Client: The target is an RNA polymerase sigma factor of the Sigma-70 family from Propionibacteriales, possibly just one domain of it.

Target sequence: MARRRDFSDWATDNSAPLFRRALLLTGDWHRAEDLVQETLAKLYVSWARVDLDRNATGYAMRTLFHVFVSDRRRRPAEVALVDVVPERPEPGRDLDLRLDLAKILAVLSPQERFVVVSRYLDDLSVEEVARMLGRTRSWVRTTSHRALRRIQTAAPSPLTSSLLT

Starting minibinder: SRRRERFERLLIIFFILFYALDAFVGGNDGDPEFKKLIREFEEALRQGNPDERFRSLRRLIRAARRFLQRVINALIRRERRRERQ

Modelled complex:
Amino acid sequence: MARRRDFSDWATDNSAPLFRRALLLTGDWHRAEDLVQETLAKLYVSWARVDLDRNATGYAMRTLFHVFVSDRRRRPAEVALVDVVPERPEPGRDLDLRLDLAKILAVLSPQERFVVVSRYLDDLSVEEVARMLGRTRSWVRTTSHRALRRIQTAAPSPLTSSLLT
Amino acid sequence: SRRRERFERLLIIFFILFYALDAFVGGNDGDPEFKKLIREFEEALRQGNPDERFRSLRRLIRAARRFLQRVINALIRRERRRERQ
């Protein structure tokens, strides 16, 4: 008989994709650990239902999304970017301009950051992200477009314009 | 122009990947694969043919994604080993 999968065994085998996503979202190992721990705790509470549906990976990613967007410690970047960015020497890899991608990603809302990571770092399609998050394709397209526009505005040309002419 | 907007979008995506790699690799000083990626990006920007430049940047985005995946997976495996001790 196929038993209800032991949650601990499933988590051991399947937490790596969650950790990778959490690291991309937070940029910090300890914050990623906290995010994954909370996600796994919520999955544990629901495990009988989740395992029965045979879509634990989908539930895990959706739970990660909701935990990430509800985390008040990740306030919108407008406040955090200016006041709390730690000072460190920037690499000298500027193409005539100093580009601080940390500041650029920090301007995204939690929803926008999750979508950008999923769509463009993990190369998931609009349809795949919509299915994963339980959202419409239209919502994903709109969120993606808004996120890329925010990034473009936060790091305006001259870099991108001069390189394209 | 629609082509310029698509190229700018790819540049933004590549810079996001570049920053992620820098954060997890610790800069471009010692990692030969990261250095190679940067050189190839610079060469792609020098392409005079817009179609070749576009194709080169798409290829670089795929390479950067694969590299990032390997780097993060290795980091996770390393931290898992430490936790077992």

Consultant: All the structures and binding effects here come from computed predictions, not laboratory measurements.

Client: What happens with E8L+N28W, in the binder's first helix and a loop?

Consultant: The modelled interface deteriorates sharply, leaving no reliable placement for the binder. Its E8 donates or accepts a hydrogen bond with target Q152, which a leucine side chain cannot do, while N28 has no consistent target contact. The lost bond or the bulky tryptophan could be responsible. The starting design remains the current lead.

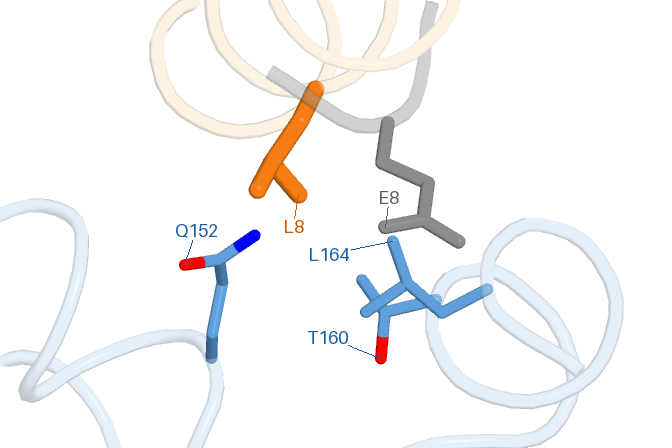
Binder swap E8L, with the old side chain in gray, the new one in orange, and target Q152, T160 and L164 in blue. The close-ups each come from a single predicted structure, whose polar contacts are dashed; a bond that most other predictions lack is treated as absent in the text.

Client: How about D22E in helix 1?

Consultant: Predicted affinity is essentially unchanged, so the swap is not kept. Neither acid steadily touches the target, which may be why the extra length matters little. Elsewhere, binder L11 gains contact with target L163, and binder E8 loses its bond to Q152.

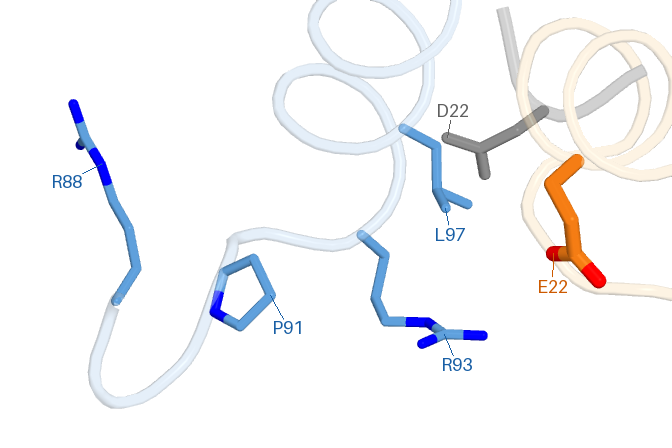
D22E shown with target R88, P91, R93 and L97.

Client: And R65Q, in helix 3?

Consultant: That is expected to enhance affinity, and it becomes the current lead. Glutamine preserves arginine's hydrogen bond to the target's Y120 backbone and its contact with D123, giving up the D123 salt bridge. Binder I13, L45 and L68 also pick up target L148, L164 and L121, respectively. Perhaps the shorter side chain lets these nonpolar surfaces settle together, outweighing the lost charge pair.

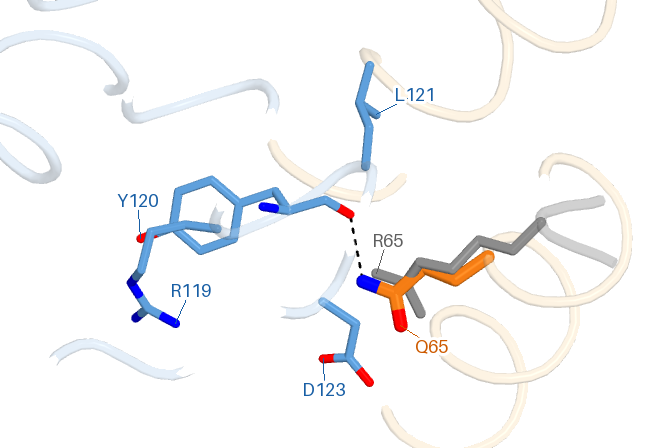
R65Q with target R119, Y120, L121 and D123.

Client: What does I12N+A20F do in helix 1?

Consultant: It is computed to be highly unfavorable, and no dependable complex emerges. In the current lead, I12 rests against target L148, I151 and Q152, and A20 against target L101. Asparagine puts a polar amide on a mostly greasy patch, while phenylalanine may overfill a space suited to alanine. This design cannot separate the two effects.

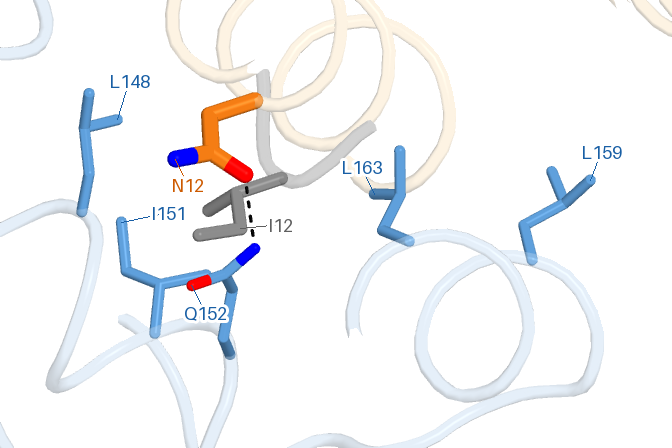
I12N with target residues including L148, I151 and Q152.

Client: What about F24V on the same helix?

Consultant: Expected affinity falls steeply, and the binder's position becomes uncertain. Its F24 ring lies against target L23. Valine is also hydrophobic, but it is short and branches near the backbone, so it probably lacks the reach and may suit the helix less.

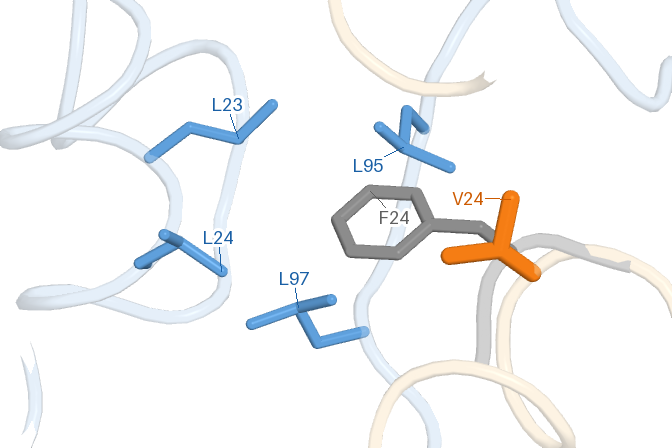
F24V overlaid on the earlier design's pose, with target L23, L24, L95 and L97.

Client: How does I13L+R62H fare, spanning helices 1 and 3?

Consultant: The modelled interface deteriorates badly, with no trustworthy arrangement left. Binder I13 contacts target Y120 and L148, and binder R62 forms a salt bridge with target D123. Leucine changes the branching, while the shorter, mostly neutral histidine is unlikely to sustain that bridge. Either could account for the loss.

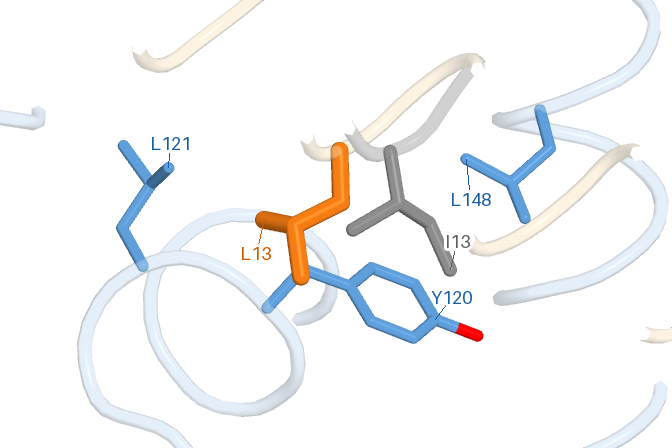
I13L placed on the earlier design's pose, with target Y120, L121 and L148.

Client: What comes of Y19F in helix 1?

Consultant: It is expected to reduce affinity. Tyrosine meets target D100, L101 and I104. Without the hydroxyl, the ring keeps D100 and I104 but trades L101 for R98 and L99. Binder L11 also gains target L164, while binder R80 loses target A16. The hydroxyl may help position the ring, though the contacts offer no clear explanation.

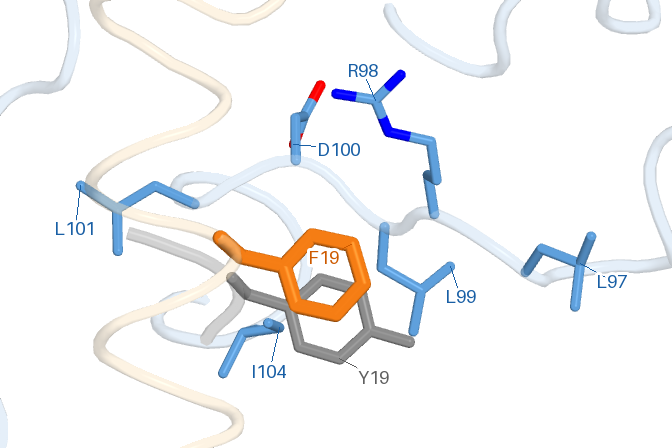
Y19F with target R98, L99, D100, L101 and I104.

Client: And Q69R in helix 3?

Consultant: The modelled interface improves, so the current lead now carries R65Q+Q69R. Glutamine only grazes target R20, L121 and D122, whereas arginine hydrogen-bonds to the D122 backbone. The binder shifts, its L11 gaining target L163 and its L45 losing L164. The new bond and fit plausibly outweigh having a positive charge near target R20.

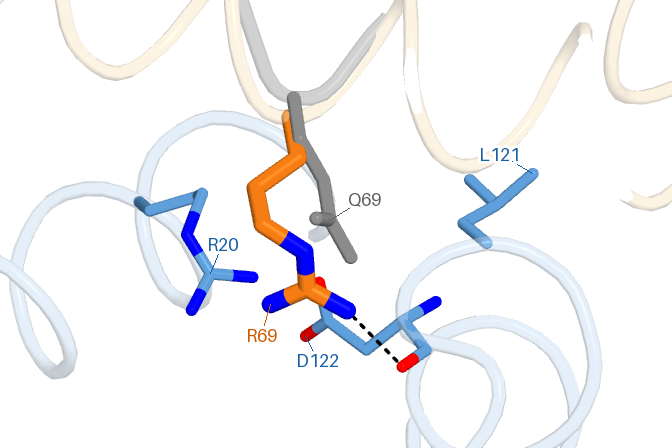
Q69R with target R20, L121 and D122.

Client: What is the effect of I16L in helix 1?

Consultant: It is computed to be roughly neutral, and I16 stays. Isoleucine touches target L121 and I151, while leucine retains only I151. This position seems to tolerate different branching in a hydrophobic side chain of the same size.

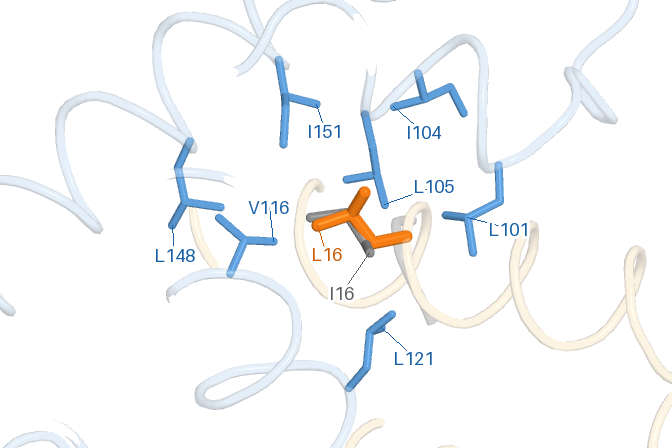
I16L among target residues including V116, L121, L148 and I151.

Client: How about Q65K+N73H, both in helix 3?

Consultant: The pair is expected to reduce affinity greatly, and it yields no credible binding geometry. Binder Q65 bonds to the target's Y120 backbone and touches D123, while N73 merely brushes target R20. Lysine may not reproduce the bond that both glutamine and arginine make, but the histidine could also be at fault.

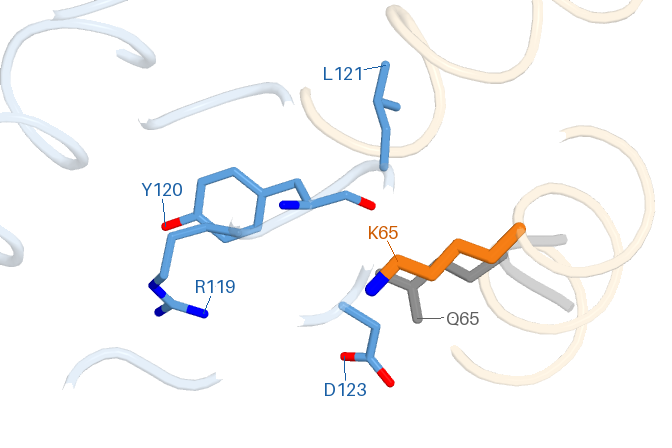
Q65K superimposed on the earlier design's pose, with target R119, Y120, L121 and D123.

Client: What happens with F15G in helix 1?

Consultant: The modelled interface deteriorates. Phenylalanine leans on target T160, whereas glycine hardly reaches S157. Binder A20 also loses target L121, and binder R69 loses its bond to D122. Removing the ring takes away packing surface, and glycine's flexibility may loosen the helix too.

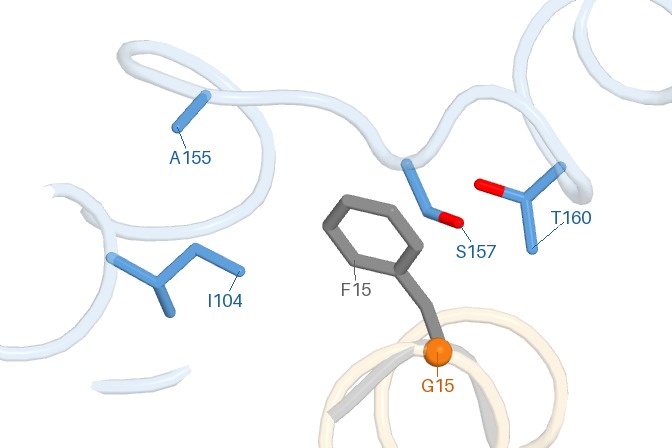
F15G with target I104, A155, S157 and T160.

Client: And A20E, further along that helix?

Consultant: That is computed to be strongly unfavorable, with no convincing placement. The alanine's methyl group sits against target L101 and L121. Glutamate would push a larger, charged group between those leucines, probably crowding them and shedding water without compensation.

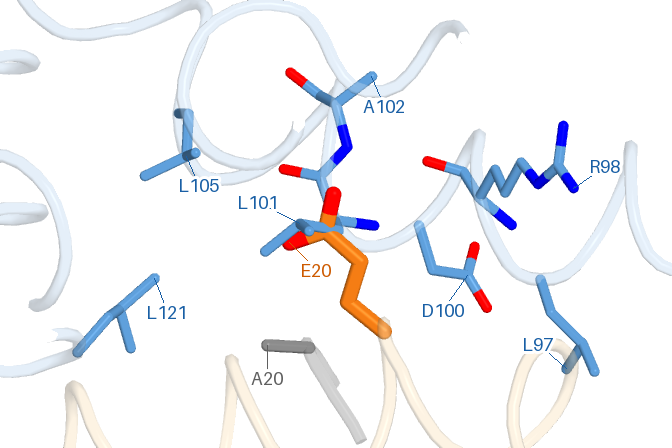
A20E laid over the earlier design's pose, with target residues including D100, L101 and L121.

Client: What does Q65Y do in helix 3?

Consultant: A large drop in affinity is predicted, and the complex becomes too uncertain to read. Both glutamine and arginine can bond to the target's Y120 backbone while lying against D123. A broad, rigid ring probably cannot follow the same path.

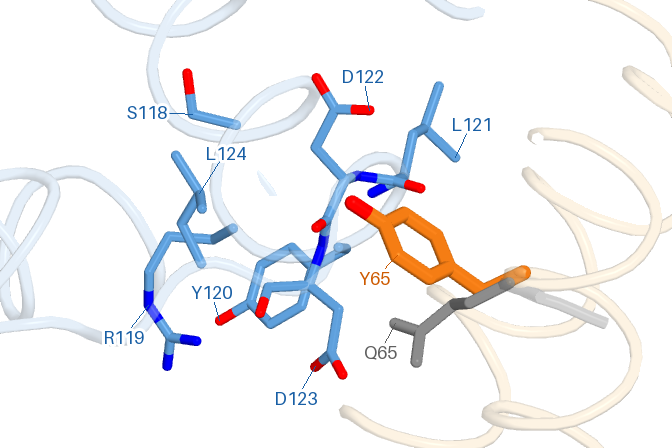
Q65Y overlaid on the earlier design's pose, with target S118 through L124.

Client: What about R69P on that helix?

Consultant: The modelled interface deteriorates severely, and no reliable pose survives. Proline cannot make arginine's bond to the target's D122 backbone. Glutamine also lacks that bond yet supports a modelled complex, so the likelier problem is proline disrupting the helix.

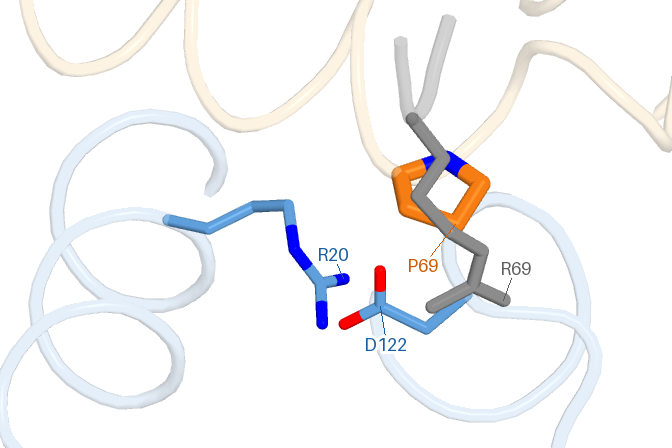
R69P placed on the earlier design's pose, with target R20 and D122.

Client: How does F24M fare in helix 1?

Consultant: It is computed to be unfavorable. Methionine gives up the ring's contact with target L23 and only skims L97. The binder moves, its A20 losing target L121 and its R82 approaching the like-charged target R93. Alongside the valine result, this suggests that the ring's shape matters beyond simple hydrophobicity.

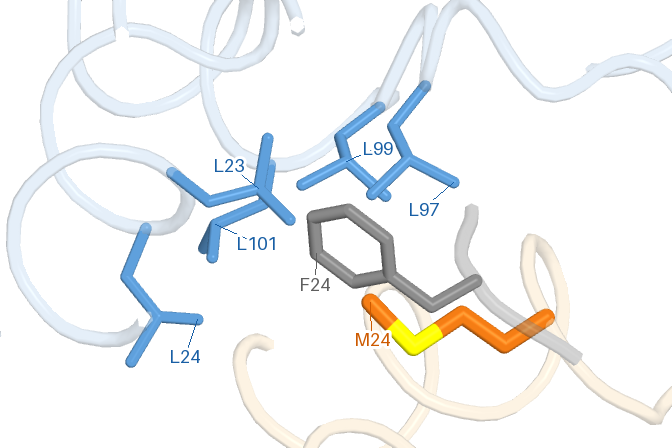
F24M with target L23, L24, L97, L99 and L101.

Client: And Y19Q+Q65R, across helices 1 and 3?

Consultant: Together they are expected to reduce affinity. Binder Q19 keeps target I104 but loses the tyrosine's contacts with D100 and L101. R65 keeps the Y120 bond and restores the salt bridge to target D123, yet binder A20 and L68 both lose target L121. Earlier designs favor Y19 and Q65, so both swaps may contribute.

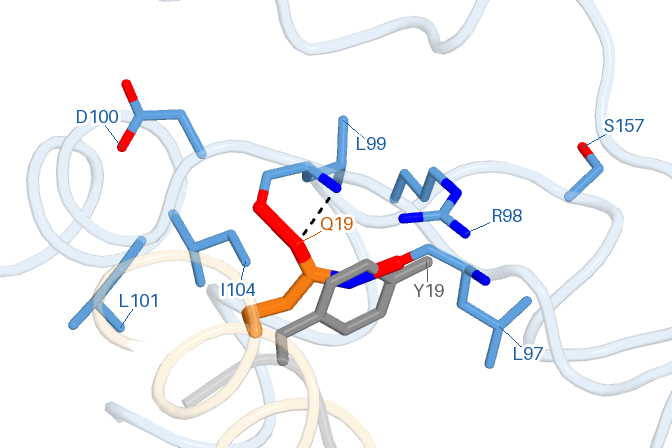
Y19Q with target residues including D100, L101 and I104.

Client: What comes of A23Q+L75Y, also in helices 1 and 3?

Consultant: The modelled interface improves, making this the current lead. Binder A23 scarcely meets target L101, whereas glutamine hydrogen-bonds to the target's backbone at loop residue G27. Binder Y75 keeps leucine's contact with target W29 and adds L23.

The pose shifts as well. Binder F15 gains target I151 and A155, and binder R80 gains W29, while the bonds from R69 to target D122 and from R80 to target S15 disappear. Longer reach at both swapped positions may explain the gain, but neither can be credited alone.

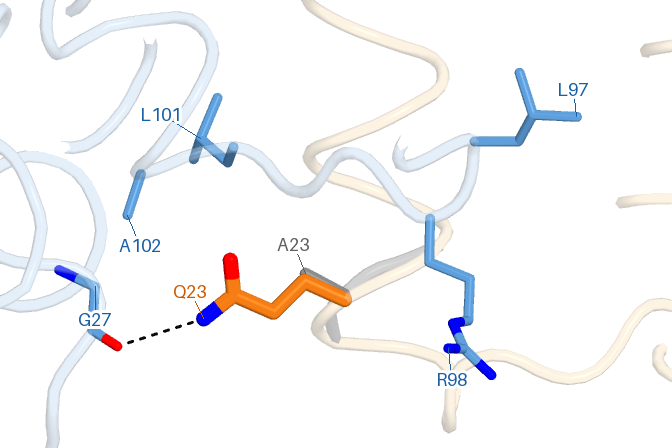
A23Q with target G27, L97, R98, L101 and A102.

Client: Which design is best overall?

Consultant: The one carrying A23Q+R65Q+Q69R+L75Y. It is computed to be far more favorable than the start, and its interface is predicted with confidence.

Final sequence: SRRRERFERLLIIFFILFYALDQFVGGNDGDPEFKKLIREFEEALRQGNPDERFRSLRRLIRAAQRFLRRVINAYIRRERRRERQ

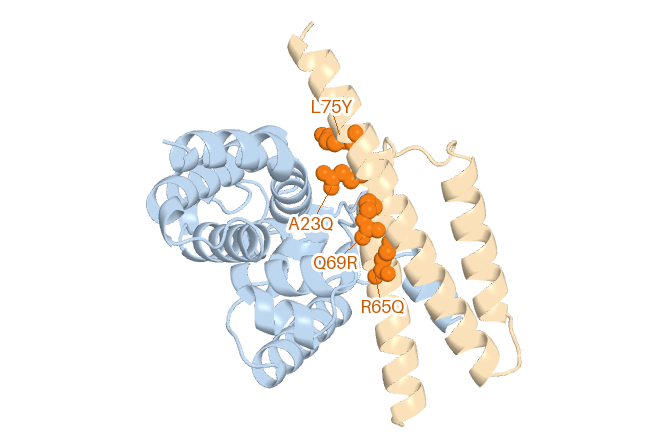
The final complex, with the target in pale blue, the binder in pale orange, and side chains that differ from the start as orange spheres.

Client: So what does this target want from a binder?

Consultant: The predictions favor a largely hydrophobic face built from helices 1 and 3. On helix 1, the aliphatic I12, I13, I16 and L17 cover target Y120, L121, L148 and I151, and the small A20 fits against target L101. Aromatic rings are preferred at F15 and Y19, around target I104, and at F24, against target L23. On helix 3, I72, Y75 and I76 cover the target patch of F19, R20, L23 and W29, with binder E79, R80 and E83 also meeting W29.

The favored polar contacts run from binder Q23 and Q65 to the target backbone at G27 and Y120. Arginine is preferred at binder position 69, although its bond is absent from the final model.

The predictions argue against glutamate at binder position 20, valine or methionine at 24, glycine at 15, tyrosine at 65, proline at 69, and removing the Y19 hydroxyl. They also caution against assuming a salt bridge helps, since neutral glutamine outperforms arginine at 65.